Fitting a nanobody to a Xanthomonas PqqD family protein

The site on this Xanthomonas PqqD family protein posed a mixed chemical problem. It combined a strand with backbone groups available for hydrogen bonding, helices bearing nonpolar side chains, and scattered charges that are costly to remove from water.

Target sequence: MHPGKLLFPYRLGPWMRIAPSTIVARTSGCLAAEMGDELVLMSTEHGLYLSLDAIGKNIWSHLDPPCAFATLCDRLSAEYSAPRATIETDVTAMLHTLRDAGAVEMRA

Starting nanobody sequence: QVQLQESGGGLVQPGGSLRLSCAASGFAFSDYEMSWVRQAPGEGREWVSSILASGSLKWYADSVKGRFTIARDNVKNTLYLLMDSLKSDDTAVYYCAKGNIDDDGGQSYYWGQGTQVTVSS

Folding the sequences together gives this model.
């Protein structure tokens, strides 16, 4: 066992809940490019390369114009048959990860 | 007990490919984000890639972008790292990692014993 400090640039869950009224918006901090069936986000300042699958791309598409967290989850619940709690958990993890990468911002 | 067991490492030539696997047990694998980290001889551990529980978002260190792909199978409780276009700088022990929040709110990580990848001409 190596008890030494591991330097991840990003935290691993569990994530803090996001208030329903929190407004989520894309930033100008990443370049986006379609690559095959996925969307690639590149943060030049953070040196990160992120890839979103079809579901991740759909979530991303709802963030311009800015969108309240509850509204985003409402839209996704209408589009997917997954339980609301599952959608909220996945979206919460994705949004925190994107914020840490500089791709989105979240405002109360 | 959280258990993570890596496999699939080996000796390959530059430009070659490998697929690493990590068998997970002792926790609800499909609920957790998972990561790969690596450690080259004489160096600290370097984060390589992470994937969300659902697989909807994957992200990579700049050093491996475009060459490595992280994937998961939530039915088989298995994490993968598909490595293409391998370079000598990729030589390292590769570890599968799961995050954990300690009782005092601090972060810690579980890892397996690792699998050796050696890229040599």

All structures and binding changes here were computational predictions, not observations. Residues are numbered sequentially along each chain, without an antibody numbering scheme. Each variant was made from the running best, initially the starting nanobody.

Upon mutations E33Y and K58T, the complex was predicted to form far less readily. Binder Glu33 in CDR1 had hydrogen-bonded to target Trp15 and the Gly13 backbone, while Lys58 in CDR2 had formed a salt bridge with target Glu38. Both charges were removed and no reliable pose emerged, so neither mutation could be blamed alone.

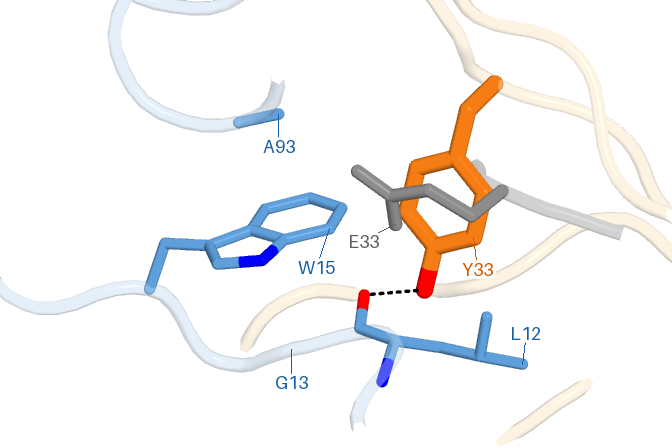
E33Y, with the old side chain gray, the new one orange, and target Leu12, Gly13, Trp15 and Ala93 blue. Only one of the repeated predictions is pictured each time, with dashes for its possible hydrogen bonds; the text counts only contacts that most of the models share.

Applied to the running best, L57S strongly disfavored predicted binding. Leu57 in CDR2 had nestled among target Leu50, Leu52, Met94, Thr97 and Leu98. The variant could not be placed with confidence, probably because small, polar serine could not fill this hydrophobic patch.

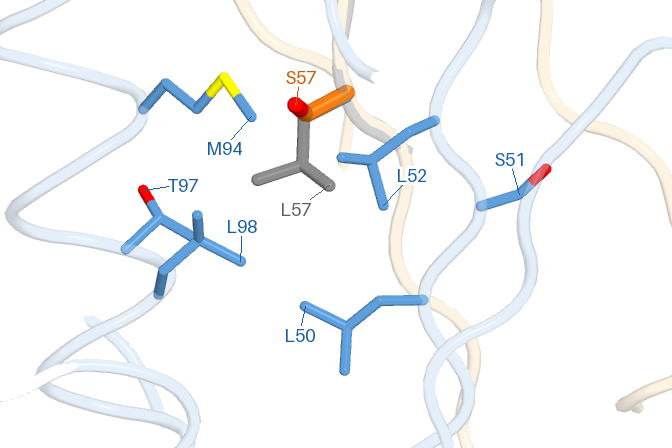
L57S overlaid on the earlier pose, near target Leu50, Leu52, Met94 and Leu98.

When S56R was made, predicted binding went up. Ser56 in CDR2 had hydrogen-bonded to target Asp90. Arginine kept the backbone bond to target Asp53, formed salt bridges with both aspartates and lay against target Ile55 and Gly56. A long, positive side chain apparently suited this acidic corner, and the variant became the running best.

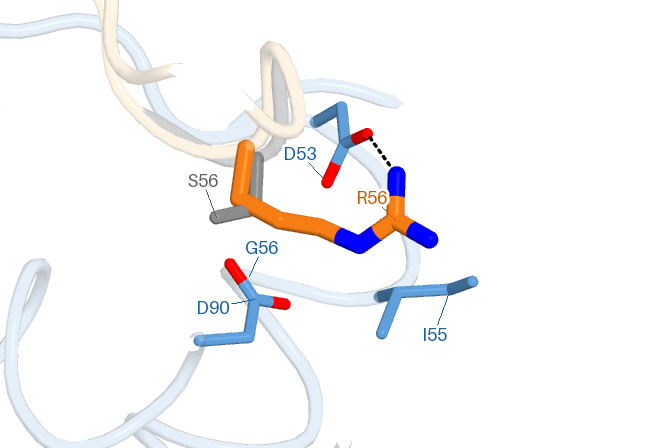
S56R with target Asp53, Ile55, Gly56 and Asp90.

For G55P with G99H, the computed consequence was a large loss of binding. Gly55 in CDR2 and Gly99 in CDR3 had only grazed target Asp53 and Leu12, respectively, so lost contacts explained little. Backbone strain or crowding was possible, but no dependable pose was available to check.

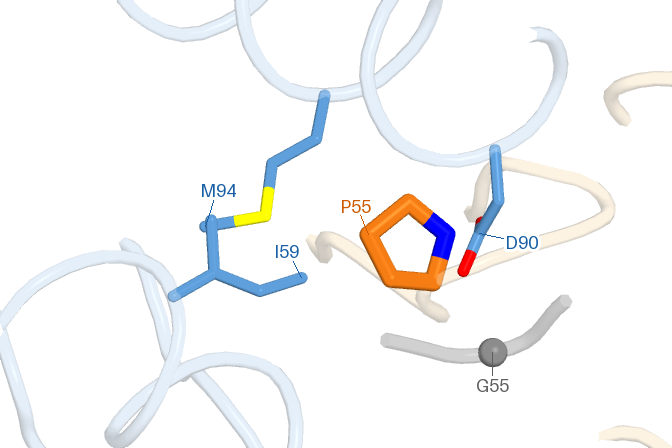
G55P overlaid on the earlier pose, near target Ile59, Asp90 and Met94.

Introducing S54N and R56H into CDR2 raised predicted binding, and both were carried forward. Binder residue 54 lost its hydrogen bond to target Asp90. His56 gave up arginine's salt bridges, but hydrogen-bonded to target Asp53 and rested against it and Ile55. The compact ring may have fitted better, although its effect was not isolated.

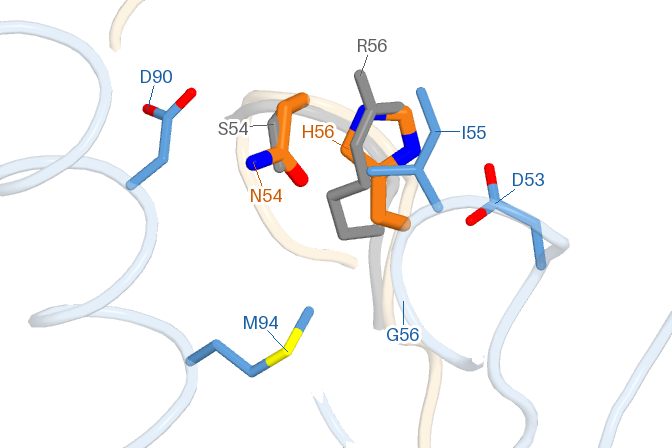
R56H and S54N with target Asp53, Ile55 and Asp90.

Upon mutations L52N and Q107P, the modelled complex formed far less readily. Leu52 in CDR2 had covered target Ala93 and Met94, and Gln107 in CDR3 had contacted target Arg11 and bonded to the Tyr10 backbone. No credible pose remained. Either a polar amide on the nonpolar helix surface or proline's rigidity could have been responsible.

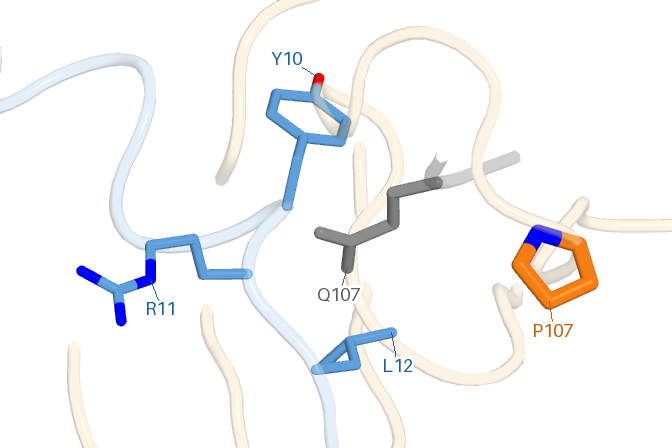
Q107P overlaid on the earlier pose, near target Tyr10, Arg11 and Leu12.

Applied together, N54S and G99L favored predicted binding and gave the new running best. The restored binder Ser54 settled against target Asp90, while Leu99 only brushed target Arg11. The pose shifted, and binder Lys58 regained its salt bridge with target Glu38, so the benefit may have come from the overall seating.

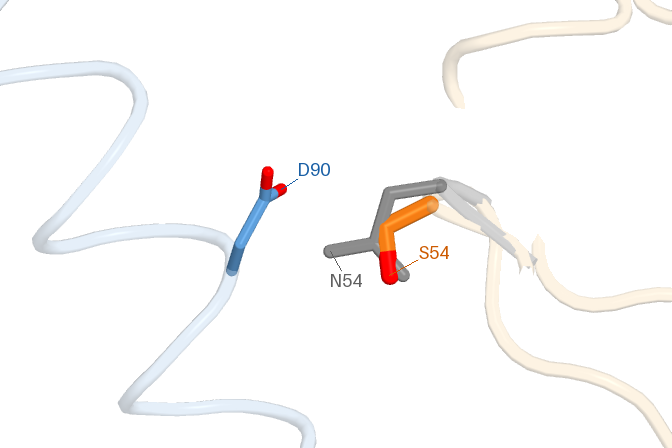
N54S beside target Asp90.

When D104Y and G105A were made in CDR3, predicted binding stayed about level, and neither was kept. A glancing contact with target Trp15 passed from binder residue 105 to 104. The salt bridge from binder Lys58 to target Glu38 disappeared without evident cost.

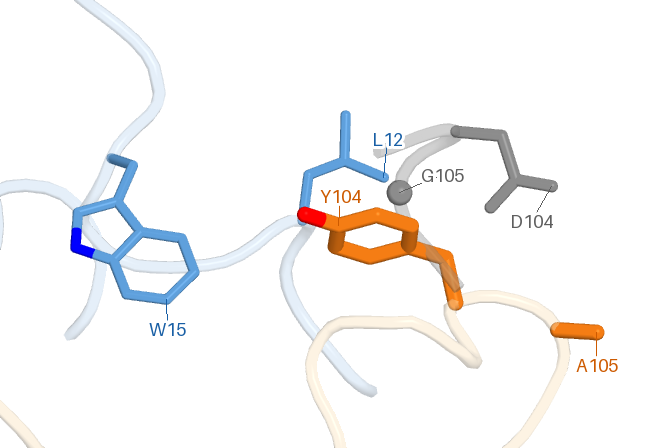
D104Y and G105A near target Leu12 and Trp15, with the old binder overlaid on the new pose.

For L52H with G105S, the predicted consequence was a large loss. Binder Gly105 had scarcely reached target Trp15, whereas Leu52 had sat against target Ala93 and Met94. The more polar histidine was therefore the likelier cause, though the variant yielded no trustworthy pose.

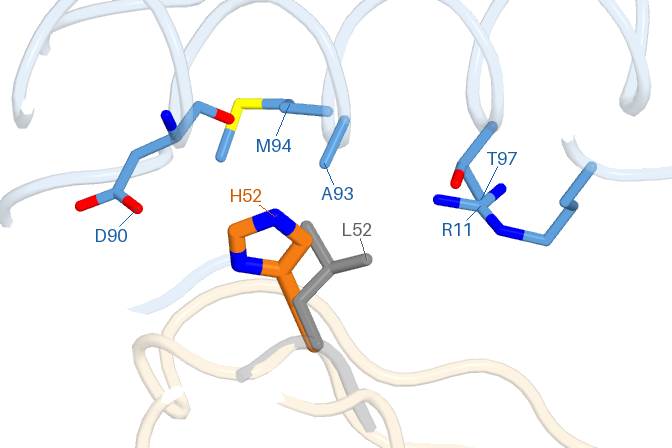
L52H overlaid on the earlier pose, near target Ala93, Met94 and Thr97.

Introducing I101L left predicted binding essentially intact, and the mutation was not retained. Ile101 in CDR3 had no stable contact at this stage. Leucine leaned on target Arg11 while binder Lys58 lost its bridge to target Glu38, changes that were perhaps minor or offsetting.

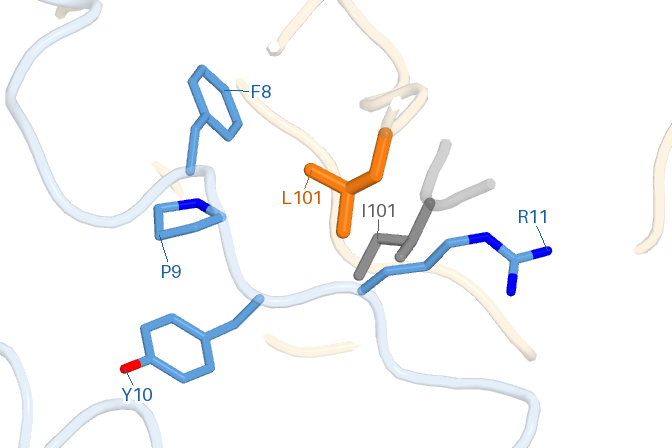
I101L near target Tyr10 and Arg11, with the old binder overlaid on the new pose.

Upon mutations F29V and Y109V, the complex was predicted to form more readily, and both were kept. Residue 29 in CDR1 made no lasting contact in either form. In CDR3, Tyr109 had touched target Leu6, whereas valine met Pro3 and Leu7 of the same helix. The pose shifted, bringing target Leu7 against framework Trp111 and its backbone into a hydrogen bond with framework Trp47, although binder Lys58 lost its salt bridge. The smaller side chain at 109 plausibly let the helix settle better, but it was not tested alone.

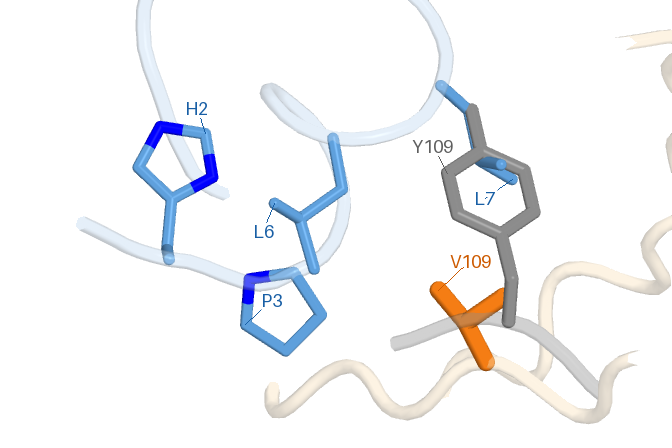
Y109V with target Pro3, Leu6 and Leu7.

Applied alone to the running best, E33Y strongly disfavored predicted binding. Binder Glu33 had by now formed a salt bridge with target Arg11, which bulky, neutral tyrosine could not replace. No convincing pose was found, suggesting that glutamate's charge, size or both mattered.

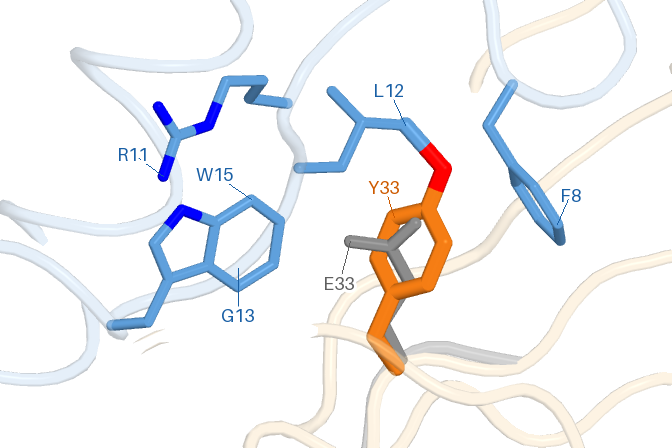
E33Y with target Phe8, Arg11 and Trp15.

When L52V and V109T were made, predicted binding went down sharply. The shorter binder Val52 left target Ala93 and Met94 and merely skimmed Thr97. Binder Thr109 kept target Leu7 but traded Pro3 for a hydrogen bond to the Lys5 backbone, while binder Trp47 and Gln107 lost their bonds to the target backbone. The new bond seemingly could not repay these losses.

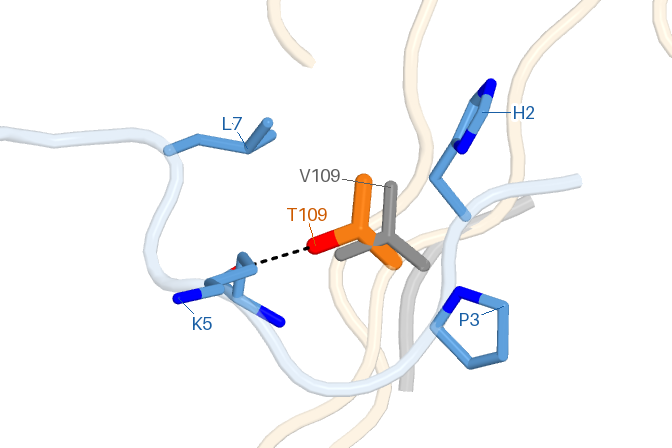
V109T with target Pro3, Lys5 and Leu7.

For S35L with H56N, the computed consequence was a large loss. Ser35 in CDR1 had lain against target Leu7, where leucine may have been too bulky. Asparagine may also have failed to reproduce the fit of binder His56 against target Asp53 and Ile55. Without a reliable pose, both explanations remained tentative.

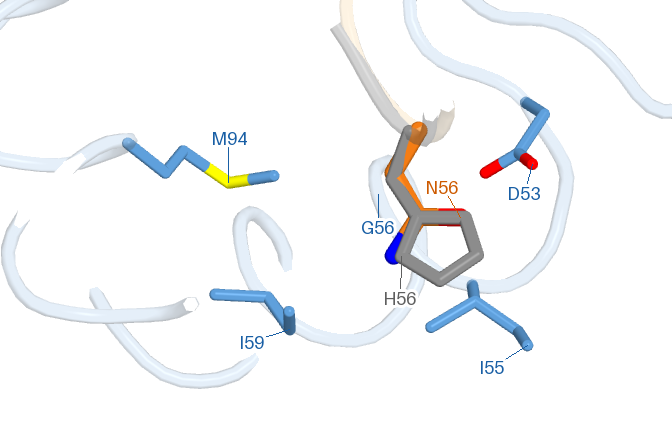
H56N overlaid on the earlier pose, near target Asp53 and Ile55.

Introducing S54T and H56M greatly lowered predicted binding. Binder Thr54 hydrogen-bonded to target Asp90, and Met56 reached target Ile59, Val91 and Met94 but lacked histidine's side-chain bond to Asp53. The pose shifted, and framework Trp47 lost hold of target Leu7 and Leu48. Richer local contacts apparently came at the expense of the fit elsewhere.

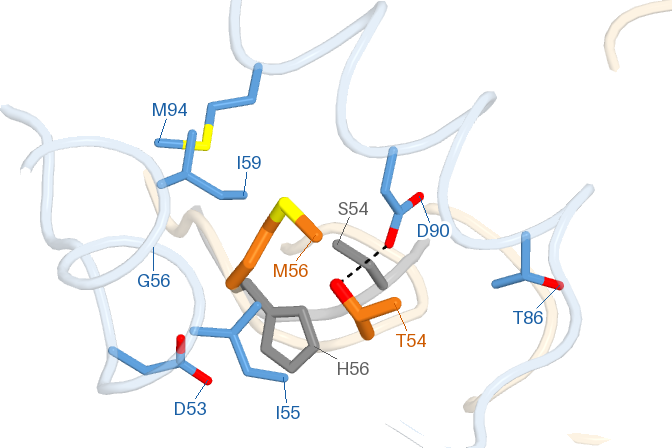
H56M and S54T with target Asp53, Ile59, Asp90 and Met94.

Upon mutations L52F and G55D, the modelled complex formed far less readily, and its geometry was uncertain. Phenylalanine may have overfilled leucine's place against target Ala93 and Met94. Alternatively, the new aspartate may have been repelled by target Asp53 or strained the CDR2 turn.

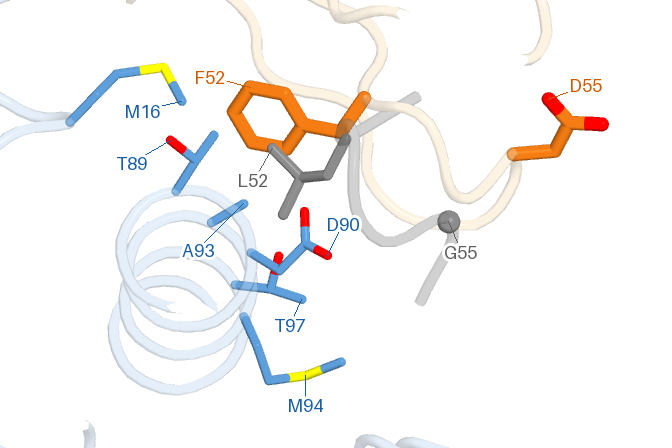
L52F and G55D with target Asp90, Ala93 and Met94.

Applied to CDR3, K98R and Q107I disfavored predicted binding. Binder residue 98 had no persistent target contact before or after. Ile107 touched target Gly4 and Arg11 but could not keep glutamine's hydrogen bond to the Gly4 backbone. Framework Trp47 also parted from target Leu7, and new contacts with target Phe8 and Tyr10 seemed insufficient compensation.

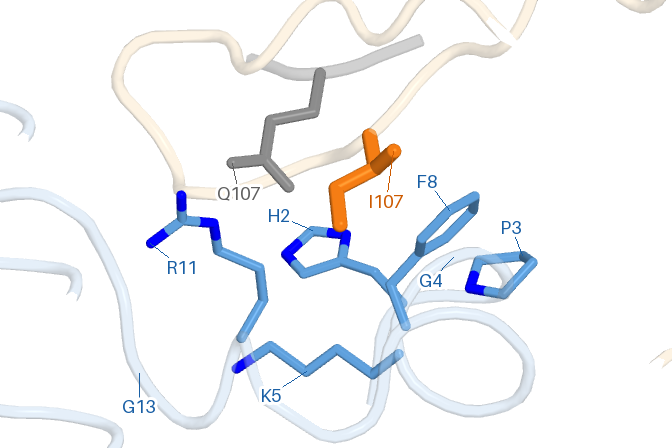
Q107I with target Gly4, Phe8 and Arg11.

When E33Q and G105A were made, predicted binding fell steeply. Binder Gln33 exchanged the salt bridge with target Arg11 for a hydrogen bond to Tyr10, and the shifted pose separated framework Trp47 from target Leu7. Binder Ala105 lost only faint contacts and had been tolerated earlier alongside D104Y, which pointed to the missing charge as the cause.

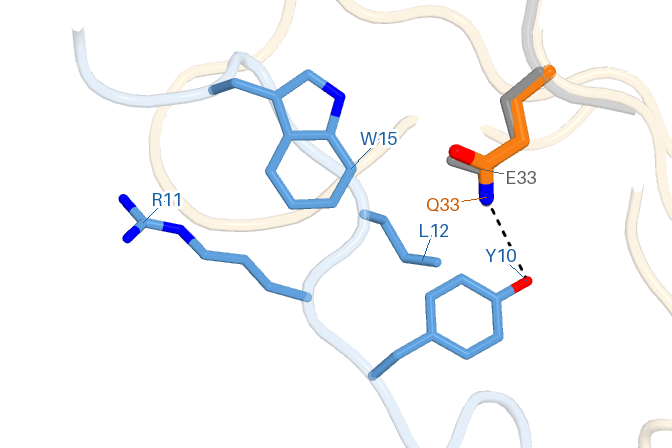
E33Q with target Tyr10, Arg11 and Trp15.

The best design overall was the one obtained with F29V and Y109V, which also carried S56H and G99L relative to the start. It had a confidently modelled interface and was predicted to bind far better than the starting nanobody.

Final sequence: QVQLQESGGGLVQPGGSLRLSCAASGFAVSDYEMSWVRQAPGEGREWVSSILASGHLKWYADSVKGRFTIARDNVKNTLYLLMDSLKSDDTAVYYCAKLNIDDDGGQSVYWGQGTQVTVSS

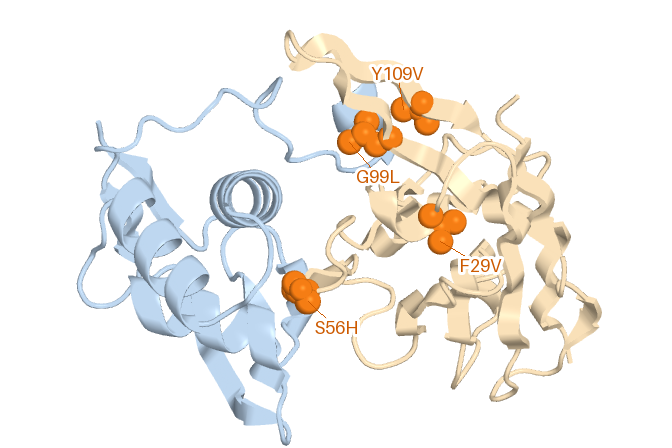
The final complex, with the target pale blue, the binder pale orange and side chains differing from the start as orange spheres.

The predictions favored a binder whose residues 56, 58 and 60 paired backbone to backbone with target Asp53, Ser51 and Tyr49. Beside that pairing, they favored leucines at binder positions 52 and 57 on the nonpolar surface around target Met94, and histidine at 56 against target Asp53 and Ile55. Binder Trp47 and Trp59 covered target Phe8, while Ser35, Leu99, Val109 and Trp111 joined Trp47 around target Leu7. The preferred polar partners were an acidic residue 33 for target Arg11 and a hydrogen-bonding glutamine at 107 for target Gly4.

The predictions argued most directly against serine at binder position 57 and tyrosine at 33. On the less certain evidence of paired mutations, they also argued against neutralizing Glu33, replacing Leu52 or Gly55, and gaining local contacts at the price of pulling binder Trp47 away from target Leu7.